The target is a DUF433 domain-containing protein, with this sequence: MLNLERITFDRQIMAGQACIRGMRIPVSLVVNLVANGKPIEEILEEYPDLEAEDIRQSLLYAAWLTQDKIYSIKTA

The starting binder is a 122-residue nanobody: QVQLVESGGGVVQPGRSLRLSCAASGFFDLVLRMGWYRQAPGKQRELVASINILLGGINYADSVKGRFTISRDNSKNTMYLQMNSLKPEDTAVYYCATYGLDLETLKQYSHWGQGTQVTVSS

Computed backbone of the complex, before any changes:
């Protein structure tokens, strides 16, 4: 089970959308930036309140929500 | 290693159809986007169609909207490009590409197939 403690839901923040650590930064914004190829370092520079783990958990949450599995398995 | 193998290219008359396939195999952690690109002689490679895997969005180049359809078979890790009403200006090498990310390191990467030639001539 994935522990996604950085993904938060608060009715008073963006109408309860999934956001990062109670900030007004929605998971969908981060996922879209990464999926469109924006370098992670640039995202972290433009959103200095974000941490690398926030991005990782946002991507994991989005993958889980779509019920698509991660397409690859690392070789043990 | 990730491998992408395109197929379905060929020589056809204007107005006809072709269906390209892209079979993906190998290991990558998270695929974020898949797409078709094309490159005509003397021109830069351009996006034809793409799928945002996590958010579900599909994007087409204006020059192919209404004629081309991108789709995916999740059970086979295969992406398709249905090309209808082909025109001479669609002549190009068509490339399948994936864009992904290693969840542990957050390193972003892309993979490209070798390309398949599509020639539309009257």
């Amino acid at each position: 089970m994935l522990n996604l403690e950085r993904i938060t839901f608060d009715r008073q923040i963006m109408a309860g959308q999934a956001c990062i650590r109670g900030m007004r930064i929605p998971v969908s914004l981060v996922v879209n930036l990464v999926a469109n190829g924006k370098p992670i370092e640039e995202i972290l520079e433009e959103y200095p309140d974000l941490e690398a783990e926030d991005i990782r958990q946002s991507l994991l949450y989005a993958a889980w929500l779509t019920q698509d599995k991660i397409y690859s398995i690392k070789t043990a | 290693q990730v491998q992408l193998v395109e197929s379905g290219g060929g020589v056809v008359q204007p107005g006809r159809s072709l269906r390209l396939s892209c079979a993906a195999s190998g290991f990558f952690d998270l695929v974020l986007r898949m797409g078709w690109y094309r490159q005509a002689p003397g021109k830069q490679r351009e996006l034809v169609a793409s799928i945002n895997i996590l958010l579900g969005g599909i994007n087409y180049a204006d020059s192919v909207k209404g004629r081309f359809t991108i789709s995916r078979d999740n059970s086979k890790n295969t992406m398709y490009l249905q090309m209808n009403s082909l025109k001479p200006e669609d002549t190009a090498v068509y490339y399948c590409a994936t864009y992904g990310l290693d969840l542990e390191t957050l390193k972003q990467y892309s993979h490209w197939g070798q390309g398949t030639q599509v020639t539309v001539s009257s």

Residues are numbered sequentially along each chain, not by an antibody scheme. The site is mostly helical: one stretch of the target carries V31, V34 and A35, another carries R56, L59, A62 and A63, and a short loop from G37 to P39 leads into I40. All three of the nanobody's CDR loops reach this surface. The structures and outcomes that follow are model predictions, untested at the bench. Each round mutates the best design so far, which we call the parent.

Round 1 makes F28T in CDR1, and it is predicted to be neutral. F28 rests against the target's Y71 and makes a backbone hydrogen bond to S72, whereas threonine only grazes S72 and K74. The ring therefore seems dispensable, but the parent stays.

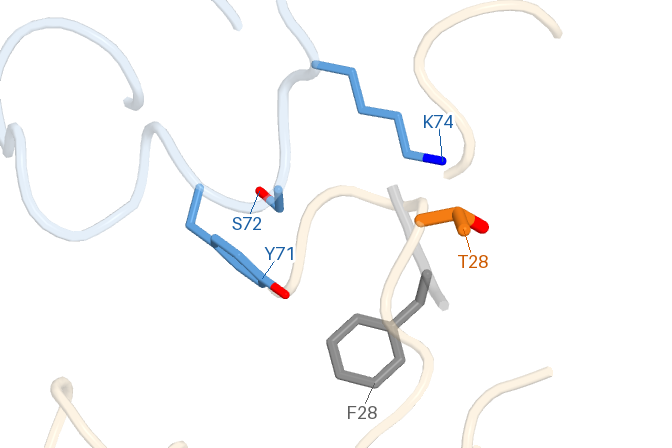
F28T beside target Y71, S72 and K74, with the old side chain gray, the new one orange and target residues blue. In every panel, a dashed line is a polar contact in that particular model; the text follows the consensus of the predictions, so the two can differ.

Round 2 tries L106Q in CDR3, and computed binding goes down sharply. L106 nestles against the target's I40, A52 and R56; with glutamine, the nanobody cannot be placed reliably. A polar amide is probably a poor substitute for leucine in this largely greasy spot.

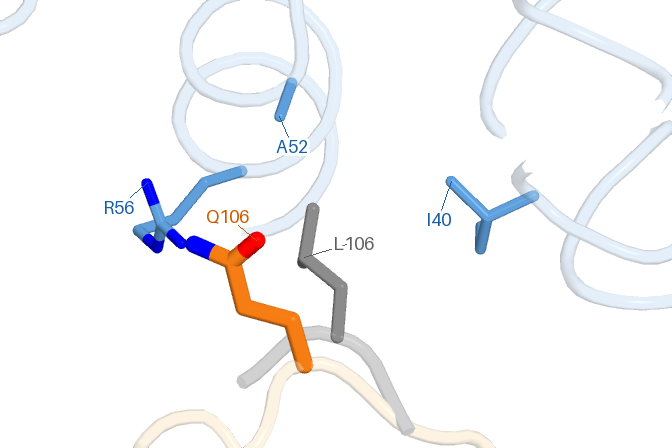
L106Q laid onto the parent's pose, with target I40, A52 and R56.

In round 3, L101I in CDR3 is favored by the calculation. Leucine contacts the target's L59, and isoleucine keeps that contact while adding I40. Moving the branch closer to the backbone may improve the fit without sacrificing hydrophobicity. This becomes the parent.

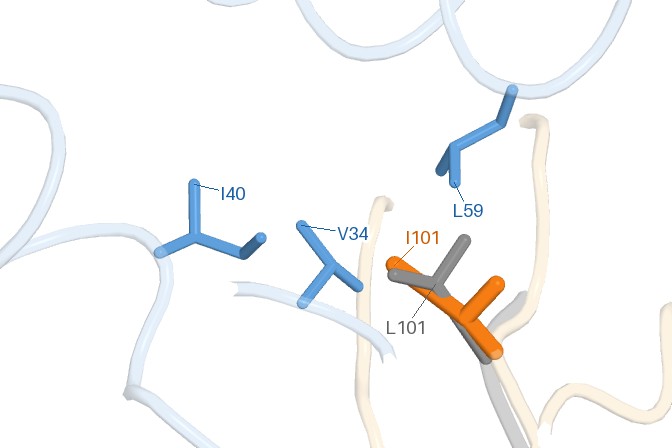
L101I with target V34, I40 and L59.

Round 4 combines D29P, R33Q, Y99S and I101L, and is strongly disfavored. The hydrogen bond from binder R33 to the backbone of target A35 disappears, and little serine cannot replace Y99's packing against A35 and G37. Either loss could matter. The restored leucine reaches target I40 here too, so that contact is not unique to isoleucine.

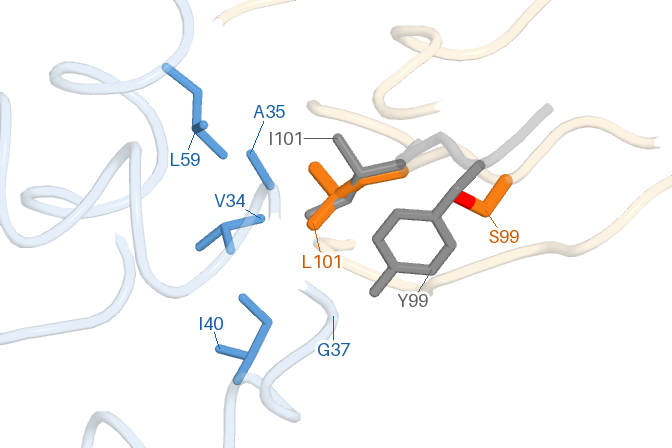
I101L and Y99S with target V34, A35, G37, I40 and L59.

Round 5 pairs L32W with I101L, and is predicted to be highly deleterious. L32, in CDR1, lies against the target's V34 and A35, and the variant has no dependable pose. Tryptophan may be too bulky there, although the pair also undoes the gain at binder position 101.

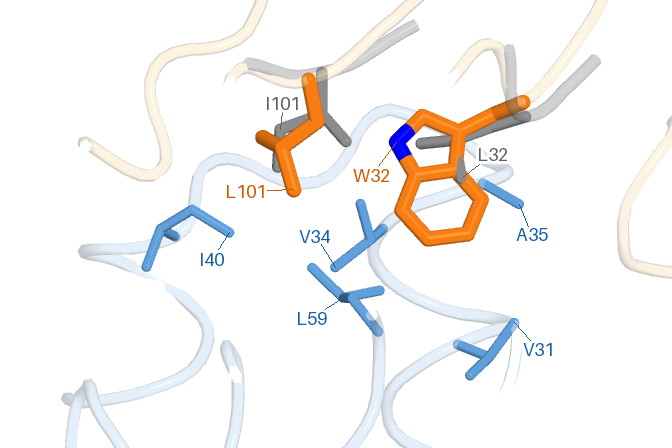
L32W and I101L with target V31, V34, A35, I40 and L59.

With D29E, R33F, Y99M and Q108A in round 6, computed binding falls steeply. In the parent, R33 hydrogen-bonds to the target backbone at A35, and Q108 does so at K38 and I40. Phenylalanine and alanine side chains cannot make such bonds, a plausible cause, but there is no trustworthy pose to check it against.

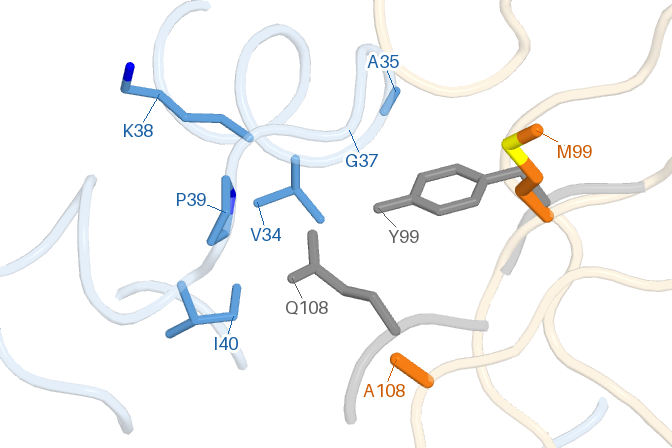
Q108A and Y99M laid onto the parent's pose, with target A35, G37, K38 and I40.

Round 7 brings F27I, F28K, L32I and L54T, which the calculation heavily disfavors. No convincing complex emerges. L54, in CDR2, normally covers the target's V31, A62 and A63, and threonine is shorter and more polar. L32's contact with target V34 and A35 may suffer too, so we cannot blame one mutation.

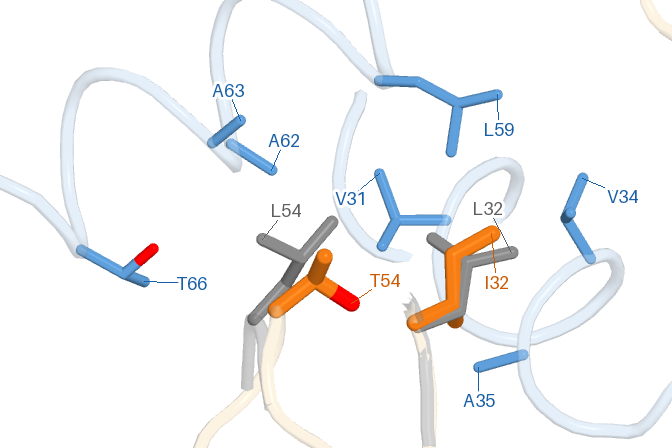
L54T and L32I with target V31, V34, A35, A62 and A63.

Round 8 makes Y99R in CDR3, and computed binding goes down. Tyrosine lies against the target's A35 and G37, while arginine merely brushes G37. Binder I101 and Q108 also lose hold of target I40, and new CDR1 contacts with I70 and Y71 apparently do not compensate. A flexible, charged side chain seems ill suited to this uncharged patch.

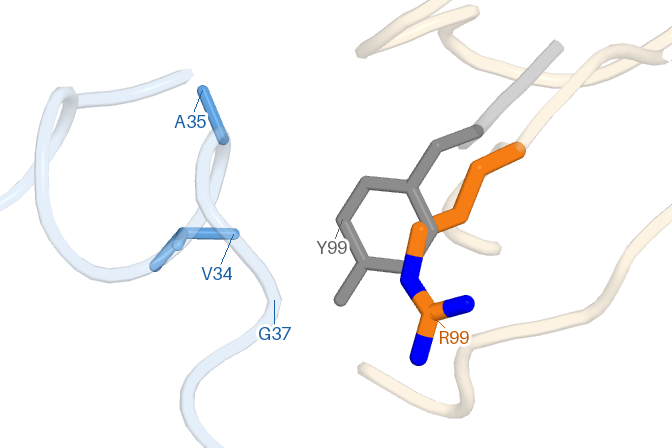
Y99R with target V34, A35 and G37.

L30Y in CDR1, round 9, is predicted to be deleterious. In this parent, leucine only skims the target. Tyrosine hydrogen-bonds to the backbone of target L59 and A63 and packs against both, as well as I70. The interface looks richer, so the contacts do not explain the result.

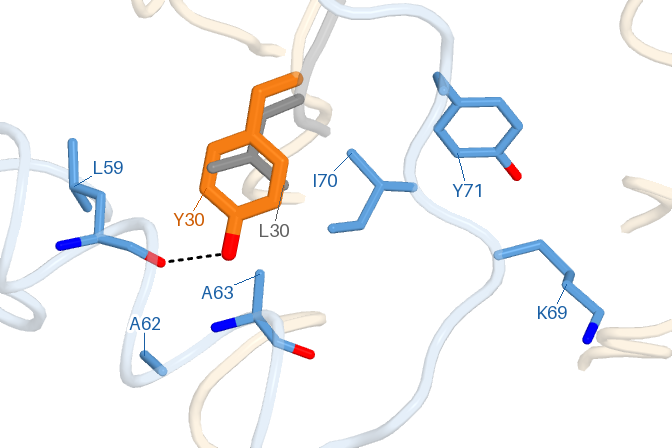
L30Y with target L59, A63, K69 and I70.

Round 10 introduces F28T, L30P, I53V and Q108Y, and the set is strongly disfavored. The variant's placement is uncertain. Of the residues replaced, only Q108 has substantial contacts, at the target's K38 and I40. Proline might also distort CDR1 by restricting its backbone, but these effects cannot be separated here.

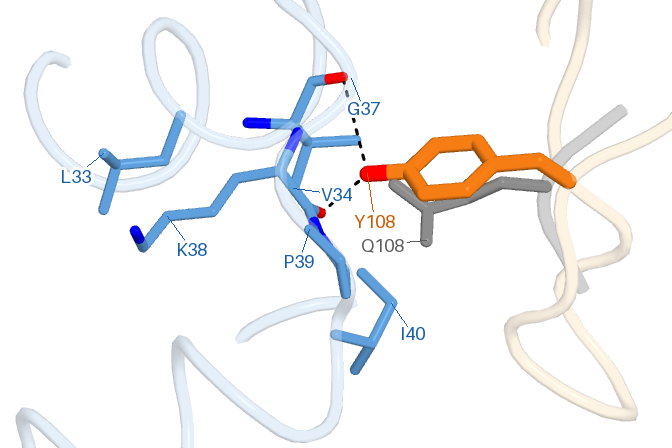
Q108Y with target V34, G37, K38 and I40.

Round 11 joins F28T to Y99L, and computed binding goes up. T28 makes no lasting contact, L99 keeps the packing against target A35, and the nanobody shifts. Binder L55 now reaches target S28, and Q108 bonds to the backbone of V34, while I101 and Q108 let go of I40. Since F28T alone is neutral in round 1, Y99L is the likelier contributor, though it is never tried alone. Both mutations carry forward.

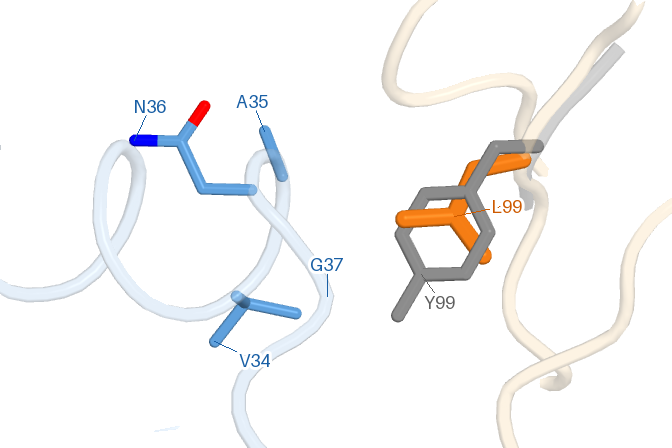
Y99L with target V34, A35, N36 and G37.

Round 12 takes Q108Y by itself, in CDR3, and computed binding is essentially unchanged. Tyrosine preserves the hydrogen bonds to the target backbone at V34 and K38 and adds packing against V34, G37, K38 and I40. Meanwhile, binder L99 loses its packing on A35, perhaps cancelling the gain. The parent keeps glutamine.

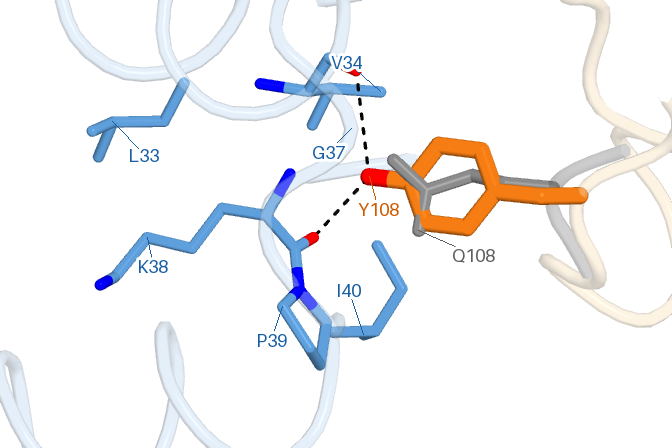
Q108Y with target V34, G37, K38 and I40.

In round 13, L54D is predicted to be severely deleterious. Leucine's partners, the target's V31, A62 and A63, are all nonpolar, and with aspartate no reliable pose is found. The likely reason is the cost of stripping water from a charge that has no partner in this patch.

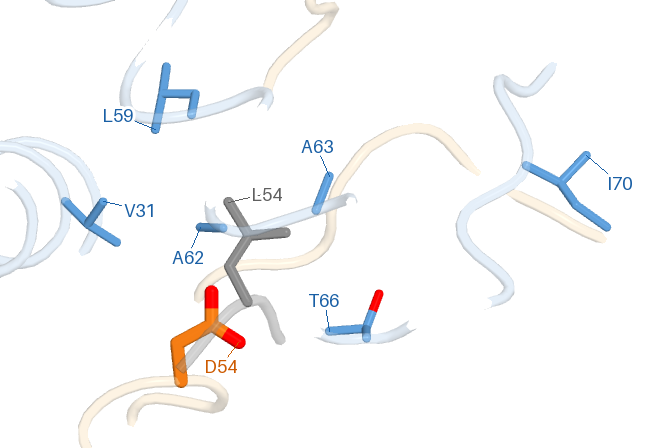
L54D with target V31, A62 and A63.

Round 14 combines D29H, M34I, I53V and Q108Y, and the calculation favors it. Binder H29 and I34 make no persistent target contact, and V53 just reaches the target's T66 and I70. Y108 repeats its bonds and packing from round 12, where it is neutral alone. The other mutations thus seem to contribute, perhaps by shaping the loops, though the contacts do not show how. All four enter the parent.

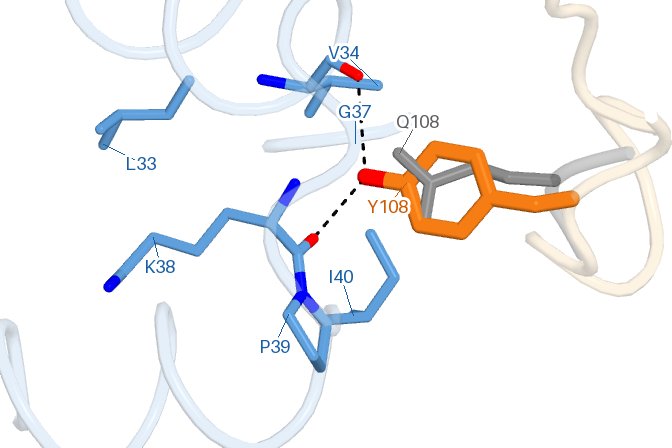
Q108Y with target V34, G37, K38 and I40.

F27D and V53Y, in round 15, send computed binding far down. Both positions are peripheral: F27 grazes the target's I73 and K74, and V53 grazes T66 and I70. A new charge in CDR1 or a large ring in CDR2 could upset those loops, but without a credible pose this remains conjecture.

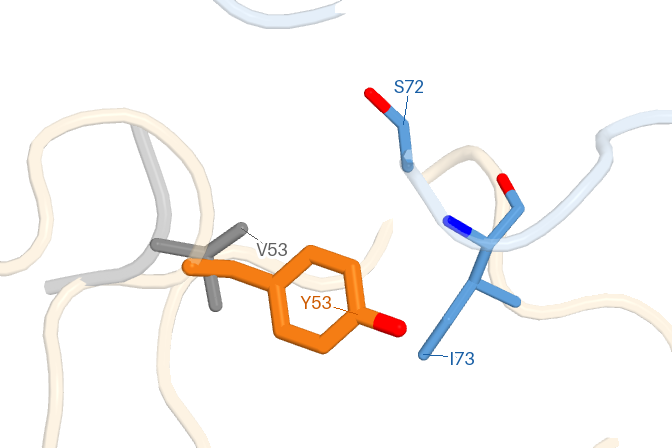
V53Y laid onto the parent's pose, with target S72 and I73.

Round 16 makes H29G and L99Y, a pair that is strongly disfavored. L99 lightly touches the target from V34 to G37, but the returning tyrosine finds no stable contact. Despite some new packing elsewhere, binder R33 and N52 lose their hydrogen bonds to target N36 and N32, respectively, and L54 slips off A63. Glycine may loosen CDR1, or tyrosine may no longer fit alongside Y108.

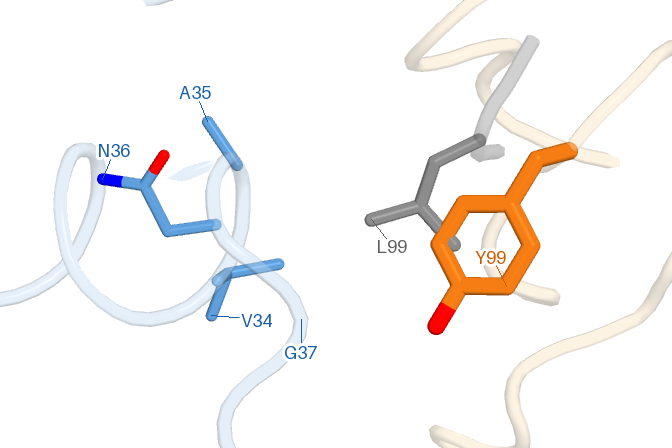
L99Y with target V34, A35, N36 and G37.

Round 17, with H29D, V53I, L99R and S110D, is predicted to be deleterious. As in round 8, R99 only brushes target G37. The binder gains some packing, but L32 loses target A35, L54 loses A63, and N52 loses its bond to N32. Arginine is a reasonable suspect, although three other mutations accompany it.

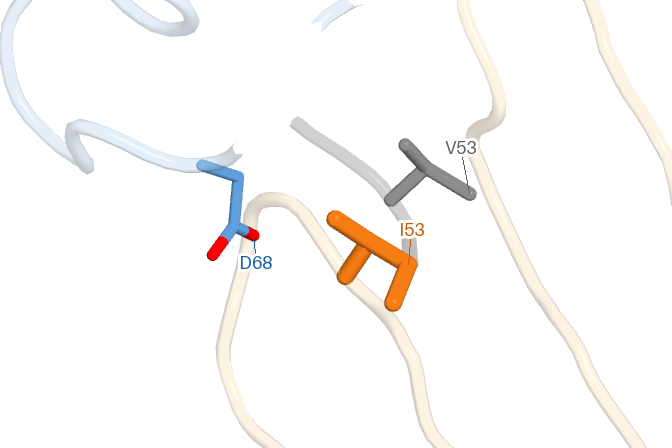
V53I with target D68.

Round 18 tries F27D, L30F, I101M and Y108R, and computed binding drops a long way. The parent's L30 sits against target A63, I101 against L59, and Y108 along V34, G37, K38 and I40. The variant yields no well-defined complex, possibly because so many packing residues change shape or charge together.

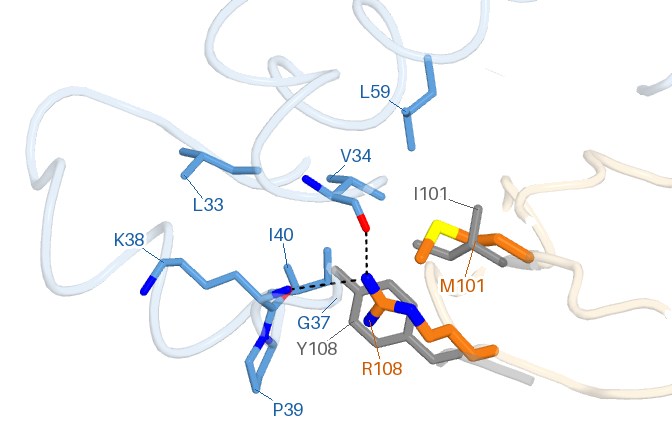
Y108R and I101M with target V34, G37, K38, I40 and L59.

The best design overall is therefore the one from round 14, carrying F28T, D29H, M34I, I53V, Y99L, L101I and Q108Y. The calculation strongly favors it over the start, and its interface is predicted with moderate confidence.

Here is its sequence: QVQLVESGGGVVQPGRSLRLSCAASGFTHLVLRIGWYRQAPGKQRELVASINVLLGGINYADSVKGRFTISRDNSKNTMYLQMNSLKPEDTAVYYCATLGIDLETLKYYSHWGQGTQVTVSS

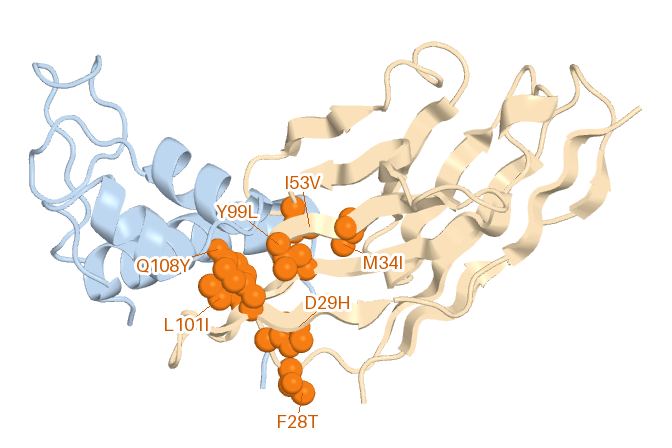
The final complex, with the target pale blue, the binder pale orange and side chains that differ from the start as orange spheres.

So what does this target want from a binder? The predictions favor medium-sized aliphatic side chains against its helices. The clearest cases are binder L54, on the target's V31, A62 and A63, and binder L106, on I40, A52 and R56. Around them, the binder's L32 covers V34 and A35, L55 covers S28, V31 and N32, and I101 and L103 meet L59, with isoleucine preferred to leucine at 101. Leucine also appears to suit position 99.

Hydrogen bonds frame this modelled core: binder R33 to target A35 and N36, N52 to target N32, and the backbone of L103 and E104 to target R56. Binder position 108 accepts glutamine or tyrosine, both of which bond to the target backbone around K38.

The predictions argue against charged or polar replacements at binder positions 54 and 106, arginine at 99 and tyrosine at 30. More tentatively, because the evidence comes from combined mutations, they discourage bulky rings at 32 and 53 and the loss of R33. Above all, they favor preserving the snug hydrophobic core, since extra contacts alone do not reliably raise computed binding.